The surface that the binder covered lay on a PadR family transcriptional regulator from Halomonas. It was mostly helical, mixing leucines and other nonpolar side chains with histidines and charged residues, and it extended into nearby loops.

Target sequence: MEHKELLSGLIRLHVLHHAVEHEIYGQWMIDELANHGYRLSPGTLYPMLHGMERKGYLVSREERQGSRRRKYYRATDKGREGLAIAKKQLREFTGEAMTEDTCRGEKQ

Starting design, a minibinder of 67 residues: NNITEQEAREFMLIMRILATLLVEDKEKAKEAIRKIAEAGKKAPIISEESARKGRKEMLRIIREAMQ

The predicted pose of the binder on its target:
Amino acid sequence: MEHKELLSGLIRLHVLHHAVEHEIYGQWMIDELANHGYRLSPGTLYPMLHGMERKGYLVSREERQGSRRRKYYRATDKGREGLAIAKKQLREFTGEAMTEDTCRGEKQ
Amino acid sequence: NNITEQEAREFMLIMRILATLLVEDKEKAKEAIRKIAEAGKKAPIISEESARKGRKEMLRIIREAMQ
């Protein structure tokens, strides 16, 4: 259960990654994750997108899709900056983890 | 101990997300993702040991692609 909370953090960064490059919507993101072999439920994804918008990382607009309304999201300046900071931290963390694994392997 | 099929899918997703986020060159990122998928096919993530070995190999793939 706790690993799902950590995974959700990475999924939020993945959302920002795409939302910086183009508009996204809920089903688009579900399909994107499914192309990677992971099914994320709408009940998990939509609250995540809403929360990211409330915190200022995403902004949305609505467009009519037949009888339904579809929300399109794009990254805000805060979202782009947050993504850049997170990527830098992940690069540093990954470098430390790679070095740590090497050292531990040698001590093995 | 055995890793469930769902846990293996989550493991592979994590590696793909890391490659996507960390590798700035889009073509190198695509290649890293392909290599990660190939590594997971050759050595499926089915146990704690295979997960440890797979993580090490896939992080190496990502780090090489970042250079």
């Amino acid at each position: 259960m706790e690993h799902k909370e950590l995974l959700s953090g990475l999924i939020r960064l993945h959302v920002l990654h795409h939302a910086v490059e183009h508009e996204i919507y809920g089903q688009w993101m579900i399909d994107e994750l499914a192309n990677h072999g992971y099914r994320l439920s709408p009940g998990t994804l939509y609250p995540m997108l809403h929360g990211m918008e409330r915190k200022g990382y995403l902004v949305s607009r609505e467009e009519r899709q037949g009888s339904r309304r579809r929300k399109y999201y794009r990254a805000t300046d805060k979202g782009r900056e947050g993504l850049a900071i997170a990527k830098k931290q992940l690069r540093e963390f990954t470098g430390e983890a790679m070095t740590e694994d090497t050292c531990r392997g040698e001590k093995q | 101990n055995n890793i469930t099929e769902q846990e293996a899918r989550e493991f592979m997703l994590i590696m793909r997300i890391l490659a996507t986020l960390l590798v700035e060159d889009k073509e190198k990122a695509k290649e890293a993702i392909r290599k990660i998928a190939e590594a997971g096919k050759k050595a499926p993530i089915i146990s704690e040991e295979s997960a440890r070995k797979g993580r090490k190999e896939m992080l190496r793939i990502i780090r090489e692609a970042m250079q």

All structures and outcomes were computed rather than measured, with each effect judged by comparing predicted interfaces. Each round mutated the working design, meaning the best binder so far, and was compared with it.

## Round 1: position 24

Aspartate in place of Glu24 left predicted binding essentially unchanged. The mutation shortened an acidic side chain in the loop after the binder's first helix. Neither version could be placed reliably on the target, and the starting sequence remained the working design.

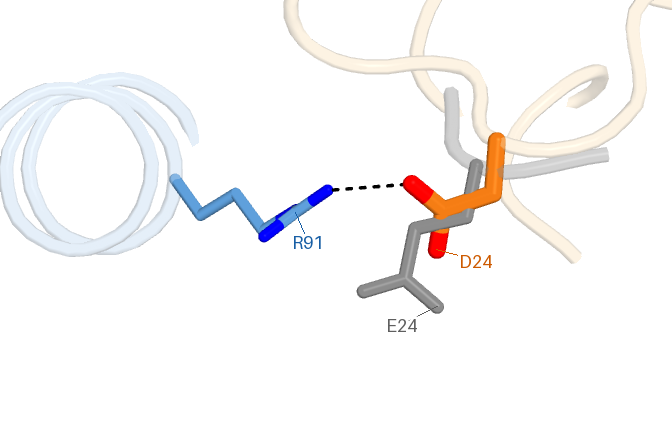
Aspartate (orange) in place of Glu24 (gray), with target Arg91 (blue). In every panel, a dashed line is a polar contact in that particular model; the text goes by what most predictions agree on, which may be fewer bonds.

## Round 2: position 9

With serine in place of Arg9, the binder was predicted to bind more weakly. The first helix lost a long, positive side chain, but without a trustworthy pose no contact could explain the decline. Arg9 stayed.

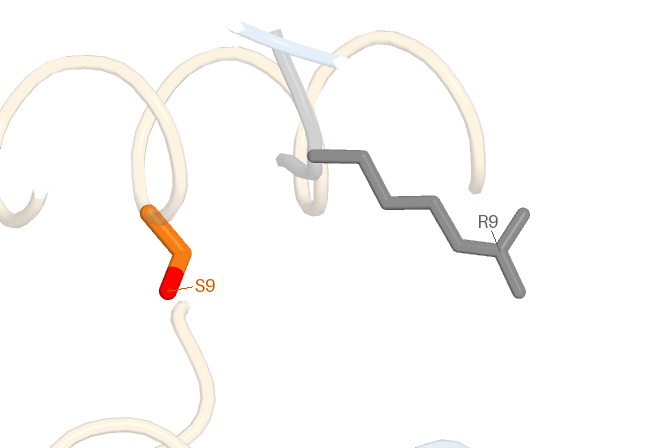
Serine in place of Arg9, with the old binder overlaid on the new pose and no target residue near enough to draw.

## Round 3: positions 9, 21, 24 and 26

Threonine in place of Arg9, glutamine in place of Leu21, tyrosine in place of Glu24 and arginine in place of Lys26 together weakened predicted binding. The binder's placement remained uncertain, so the loss could not be traced to a contact. The set was dropped.

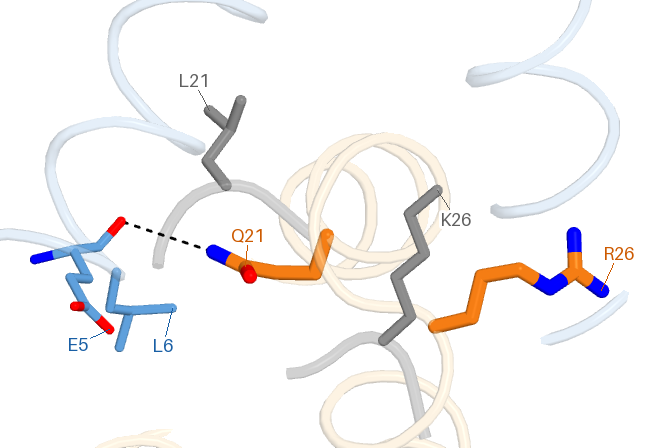
Glutamine in place of Leu21 and arginine in place of Lys26 near target Glu5 and Leu6, with the old binder overlaid on the new pose.

## Round 4: positions 24, 42, 58 and 66

This variant had proline in place of Glu24, glutamate in place of Lys42, phenylalanine in place of Met58 and glutamine in place of Met66. It was predicted to bind more weakly and was discarded. Again, there were no dependable contacts to interpret.

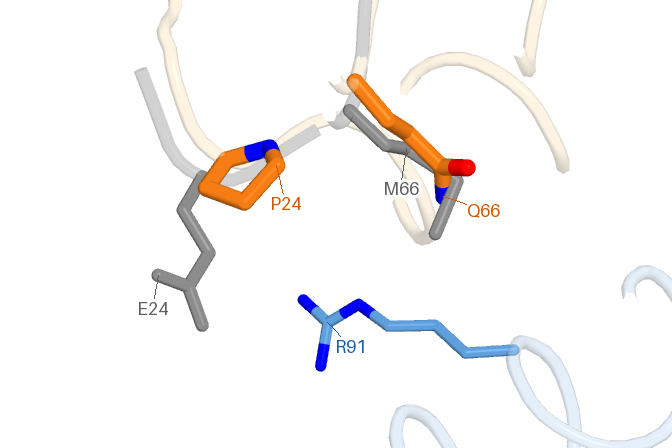
Proline in place of Glu24 and glutamine in place of Met66, with target Arg91.

## Round 5: positions 21, 24, 59 and 66

Phenylalanine in place of Leu21, glutamine in place of Glu24, valine in place of Leu59 and tyrosine in place of Met66 gave weaker predicted binding. The docking was too uncertain to show why, and none was kept.

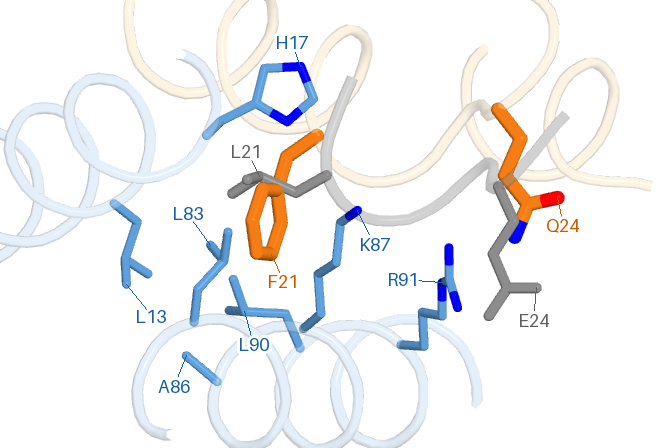
Phenylalanine in place of Leu21 and glutamine in place of Glu24, with target residues including His17, Lys87, Leu90 and Arg91.

## Round 6: positions 10, 20, 21 and 59

With aspartate in place of Glu10, serine in place of Thr20, lysine in place of Leu21 and glycine in place of Leu59, the binder was expected to bind more weakly. Glycine tends to destabilize helices, which may have contributed, but no reliable complex was available to inspect. The starting sequence was retained.

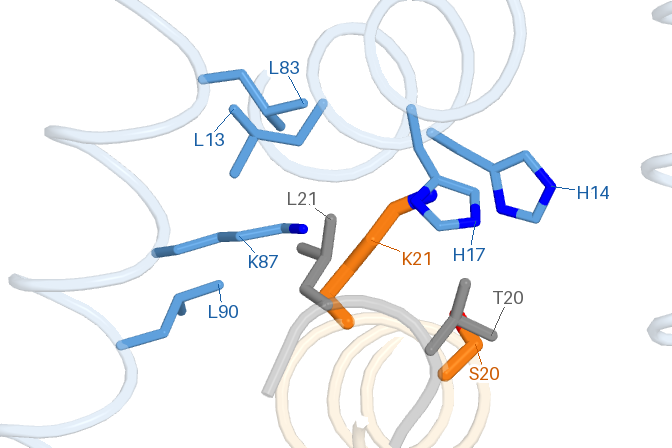
Lysine in place of Leu21 and serine in place of Thr20, with target residues including Leu13, His14, His17 and Leu90.

## Round 7: positions 14, 22, 24 and 59

Lysine went in place of Ile14, alanine in place of Leu22, aspartate in place of Glu24 and phenylalanine in place of Leu59. The result was predicted to bind more tightly and became the working design.

The previously uncertain binder now had a well-defined position. Its Lys14 lay against target Leu7 and Leu10, presumably through the hydrocarbon stretch of the side chain. Ala22 made a backbone hydrogen bond to target Arg91, and Asp24 formed a salt bridge with the same arginine. On the binder's third helix, Phe59 rested against target Ala97. No single mutation could take the credit, and Asp24 alone had made no clear difference in round 1.

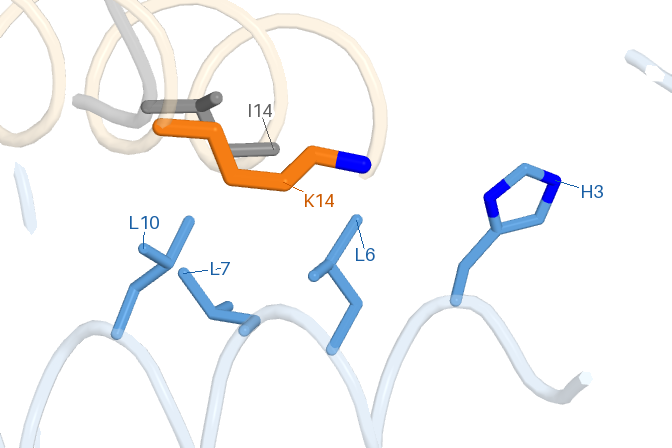
Lysine in place of Ile14, with target His3, Leu6, Leu7 and Leu10.

## Round 8: positions 18, 20 and 62

Lysine in place of Leu18, alanine in place of Thr20 and leucine in place of Ile62 made predicted binding far weaker. Leu18 had contacted target Leu90, Thr20 target His17, and Ile62 target Thr94, whereas the variant had no dependable placement. A charge facing a leucine was a plausible cost, though it was not tested alone. All three were discarded.

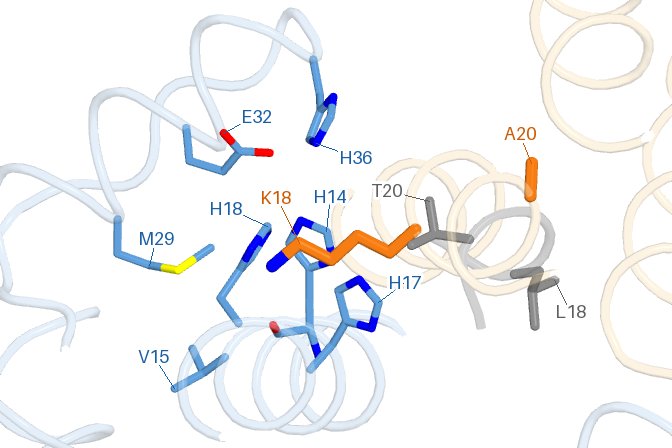
Lysine in place of Leu18 and alanine in place of Thr20, overlaid on the earlier pose, with target residues including His14, His17 and His18.

## Round 9: positions 13, 18, 24 and 59

A variant with valine in place of Leu13, methionine in place of Leu18, tyrosine in place of Asp24 and glutamine in place of Phe59 was predicted to bind much more weakly. Binder Leu13 had nestled among target Ile11, Leu33 and Tyr38, while the other three had met target Leu90, Arg91 and Ala97, respectively. The pose became uncertain, perhaps because nonpolar packing and the salt bridge were disturbed together. The working design stood.

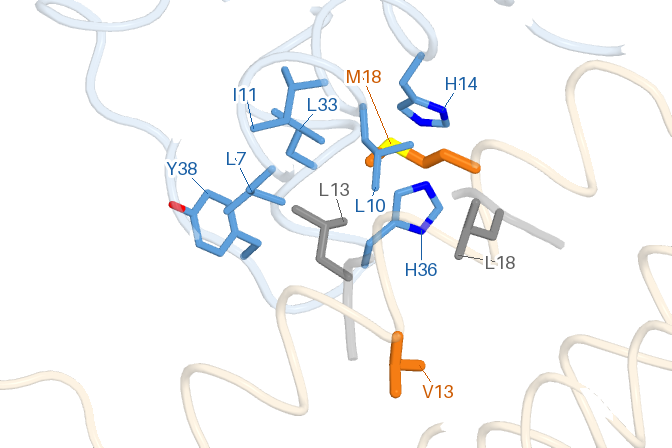
Valine in place of Leu13 and methionine in place of Leu18, overlaid on the earlier pose, with target residues including Ile11, Leu33 and Tyr38.

## Round 10: position 16

With lysine in place of Arg16, the binder was predicted to bind far more tightly, and the mutation was carried forward. Arginine had leaned on target His36 and hydrogen-bonded to it. Lysine kept the packing but bonded to that residue's backbone, and binder Ile33 now reached the histidine too. The slimmer side chain may have suited the backbone carbonyl while leaving room for the binder's second helix to approach.

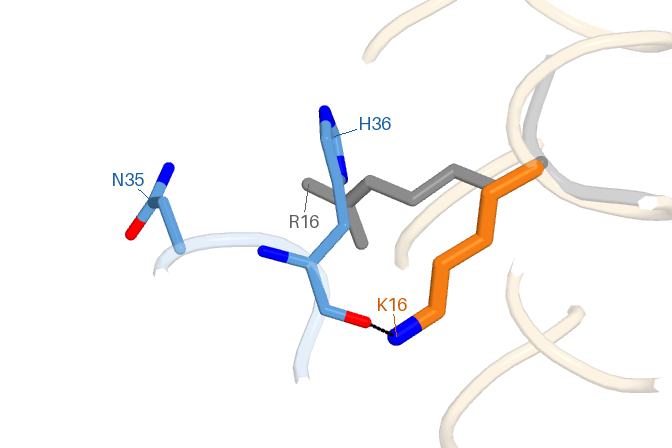
Lysine in place of Arg16, with target Asn35 and His36.

## Round 11: position 46

Threonine in place of Ile46 made no appreciable difference to predicted binding. Neither side chain at this loop position touched the target consistently, which fitted the result. Ile46 stayed.

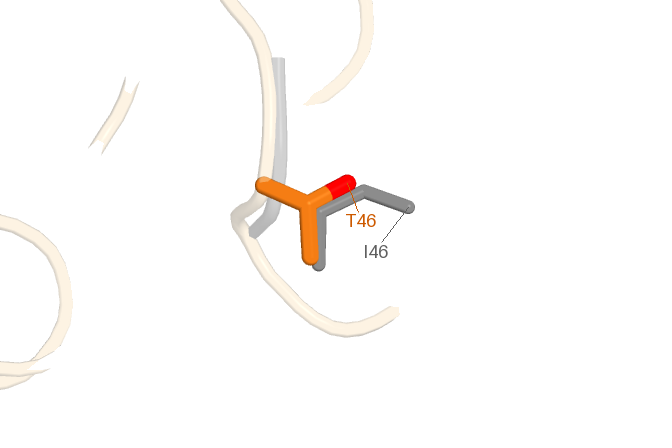
Threonine in place of Ile46, with no target residue near enough to draw.

## Round 12: positions 9, 16, 52 and 66

The mutations were threonine in place of Arg9, leucine in place of Lys16, tyrosine in place of Arg52 and tryptophan in place of Met66. Predicted binding weakened sharply, and none was kept.

Arg9 had grazed target Gly37 and Tyr38, Lys16 had bonded to target His36, and Met66 had lain against target Arg91 and Thr94. Arg52 had no lasting contact. The variant could not be docked with confidence. Leucine's inability to replace the lysine hydrogen bond and tryptophan's bulk were both possible causes.

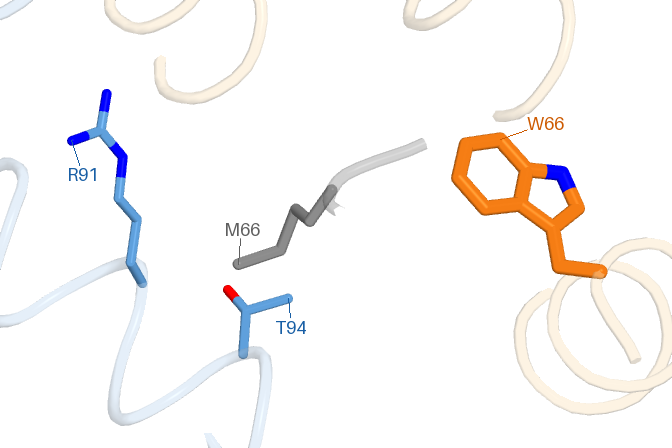
Tryptophan in place of Met66, overlaid on the earlier pose, with target Arg91 and Thr94.

## Round 13: position 41

Given arginine in place of Lys41, the binder was predicted to bind about as tightly as before. This position on the second helix kept its charge and had no persistent target contact in either form. The mutation was not adopted.

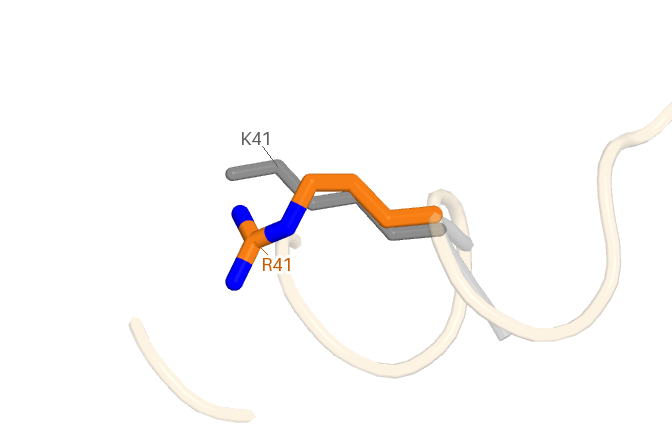
Arginine in place of Lys41, with no target residue within drawing range.

## Round 14: position 63

Methionine in place of Arg63 led to far weaker predicted binding. Arginine had rested on target Thr94, while methionine touched target Thr94, Gly95 and Met98. Binder Arg60 also gained contact with target Met98, but binder Met66 lost its hold on target Thr94. That loss, or the missing positive charge, may have outweighed the new packing, though the contacts did not readily explain so large a drop. Arg63 remained.

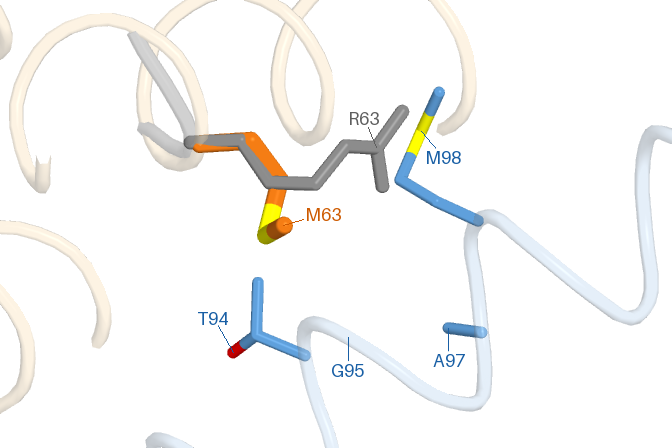
Methionine in place of Arg63, with target Thr94, Gly95, Ala97 and Met98.

## Round 15: position 16

With leucine in place of Lys16, this time alone, the binder was predicted to bind far more weakly. Leucine still lay against target His36, but the hydrogen bond to its backbone was gone. Arginine had also lacked that particular bond, suggesting that it mattered beyond packing or charge alone. Lys16 was retained.

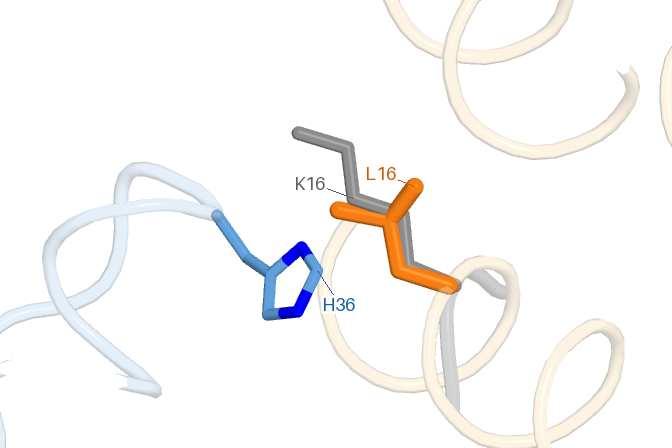
Leucine in place of Lys16, with target His36.

## Round 16: positions 16, 24 and 26

Asparagine in place of Lys16, leucine in place of Asp24 and asparagine in place of Lys26 greatly weakened predicted binding. The old residues had supplied the bond to the target His36 backbone and salt bridges to target Arg91 and Glu21, respectively. No reliable pose survived. Asparagine was probably too short at position 16, and neutral replacements could not form the salt bridges, but these effects were not separated. The set was dropped.

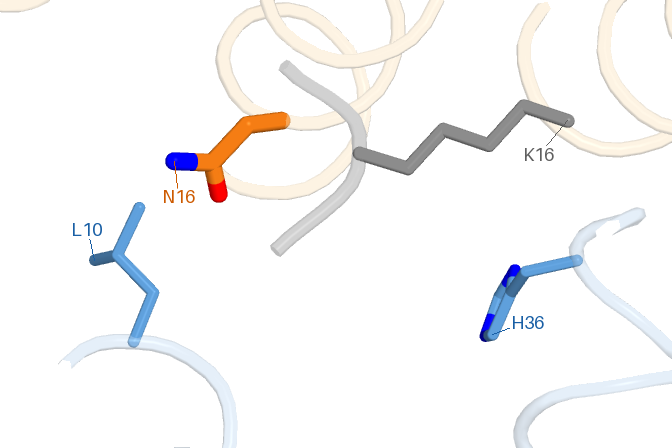
Asparagine in place of Lys16, overlaid on the earlier pose, with target Leu10 and His36.

## Round 17: positions 15, 54 and 63

Phenylalanine in place of Met15, alanine in place of Gly54 and lysine in place of Arg63 produced a binder predicted to bind more tightly. All three entered the working design.

Lys63 kept arginine's contact with target Thr94, added packing against target Gly95 and hydrogen-bonded to the backbone of target Ala97, something a methionine side chain could not do. Positions 15 and 54 had no sustained target contact before or after, though they might have steadied the binder's fold. The gain could be assigned only to the group.

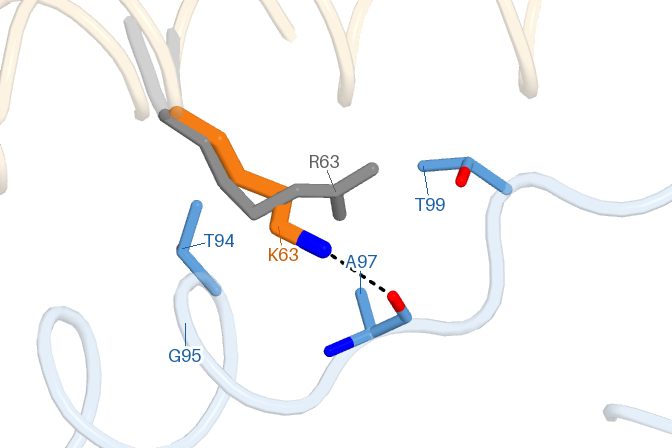
Lysine in place of Arg63, with target Thr94, Gly95, Ala97 and Thr99.

## Round 18: position 21

With glutamate in place of Leu21, predicted binding was far weaker. The leucine had sat among target Leu13, His17, Lys87 and Leu90, and without it the binder's placement became unreliable. Burying a carboxylate beside leucines probably cost more than the nearby lysine could repay. Leu21 was kept.

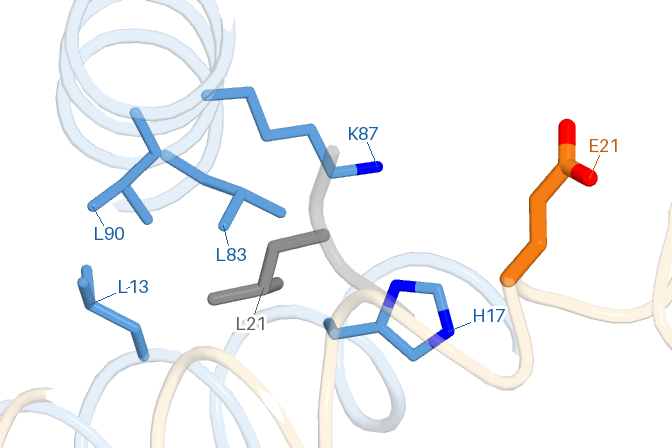
Glutamate in place of Leu21, overlaid on the earlier pose, with target Leu13, His17, Leu83, Lys87 and Leu90.

## The final design

The best design overall came from round 17 and also carried the mutations from rounds 7 and 10. It had a confidently modelled interface and was predicted to bind far more tightly than the start.

Final sequence: NNITEQEAREFMLKFKILATLAVDDKEKAKEAIRKIAEAGKKAPIISEESARKARKEMFRIIKEAMQ

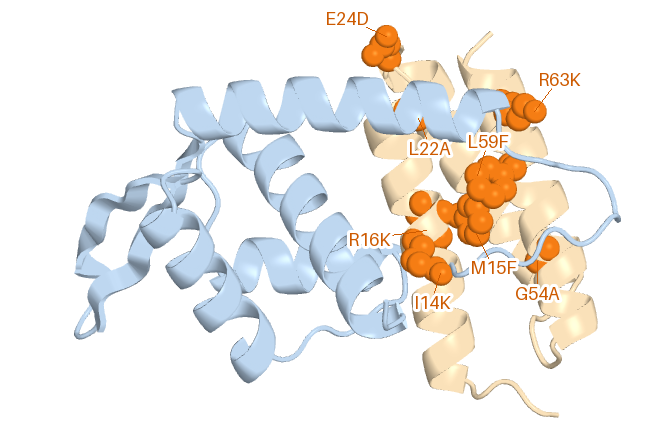
The final complex, with the target pale blue, the binder pale orange and side chains that differ from the start as orange spheres.

## What the predictions favored

The predictions favored a largely nonpolar face on the binder's first helix. Leu13 met target Leu7, Ile11, Leu33 and Tyr38, Ile17 met target Leu10, Ile11 and His14, and Leu18 and Leu21 covered target Leu90. Lys14 lay alongside, against target Leu7 and Leu10. On the third helix, the nonpolar Phe59, Ile62 and Met66 gathered around target Thr94.

Around this packing, the favored design had complementary charges: Glu10 with target Lys4, Asp24 with target Arg91, and Lys26 with target Glu21. Long, positive side chains reached the backbone of the target's helix ends and loops, with Arg9 bonding to target Gly37, Lys16 to target His36 and Lys63 to target Ala97. Lysine at position 16 had the clearest support, since it was compared individually with both arginine and leucine.

The predictions argued against glutamate at binder position 21, leucine at 16 and methionine at 63. Combinations that removed the salt bridges to target Arg91 or Glu21, or altered binder Leu13 or Leu18, also fared poorly, although their individual costs remained unknown.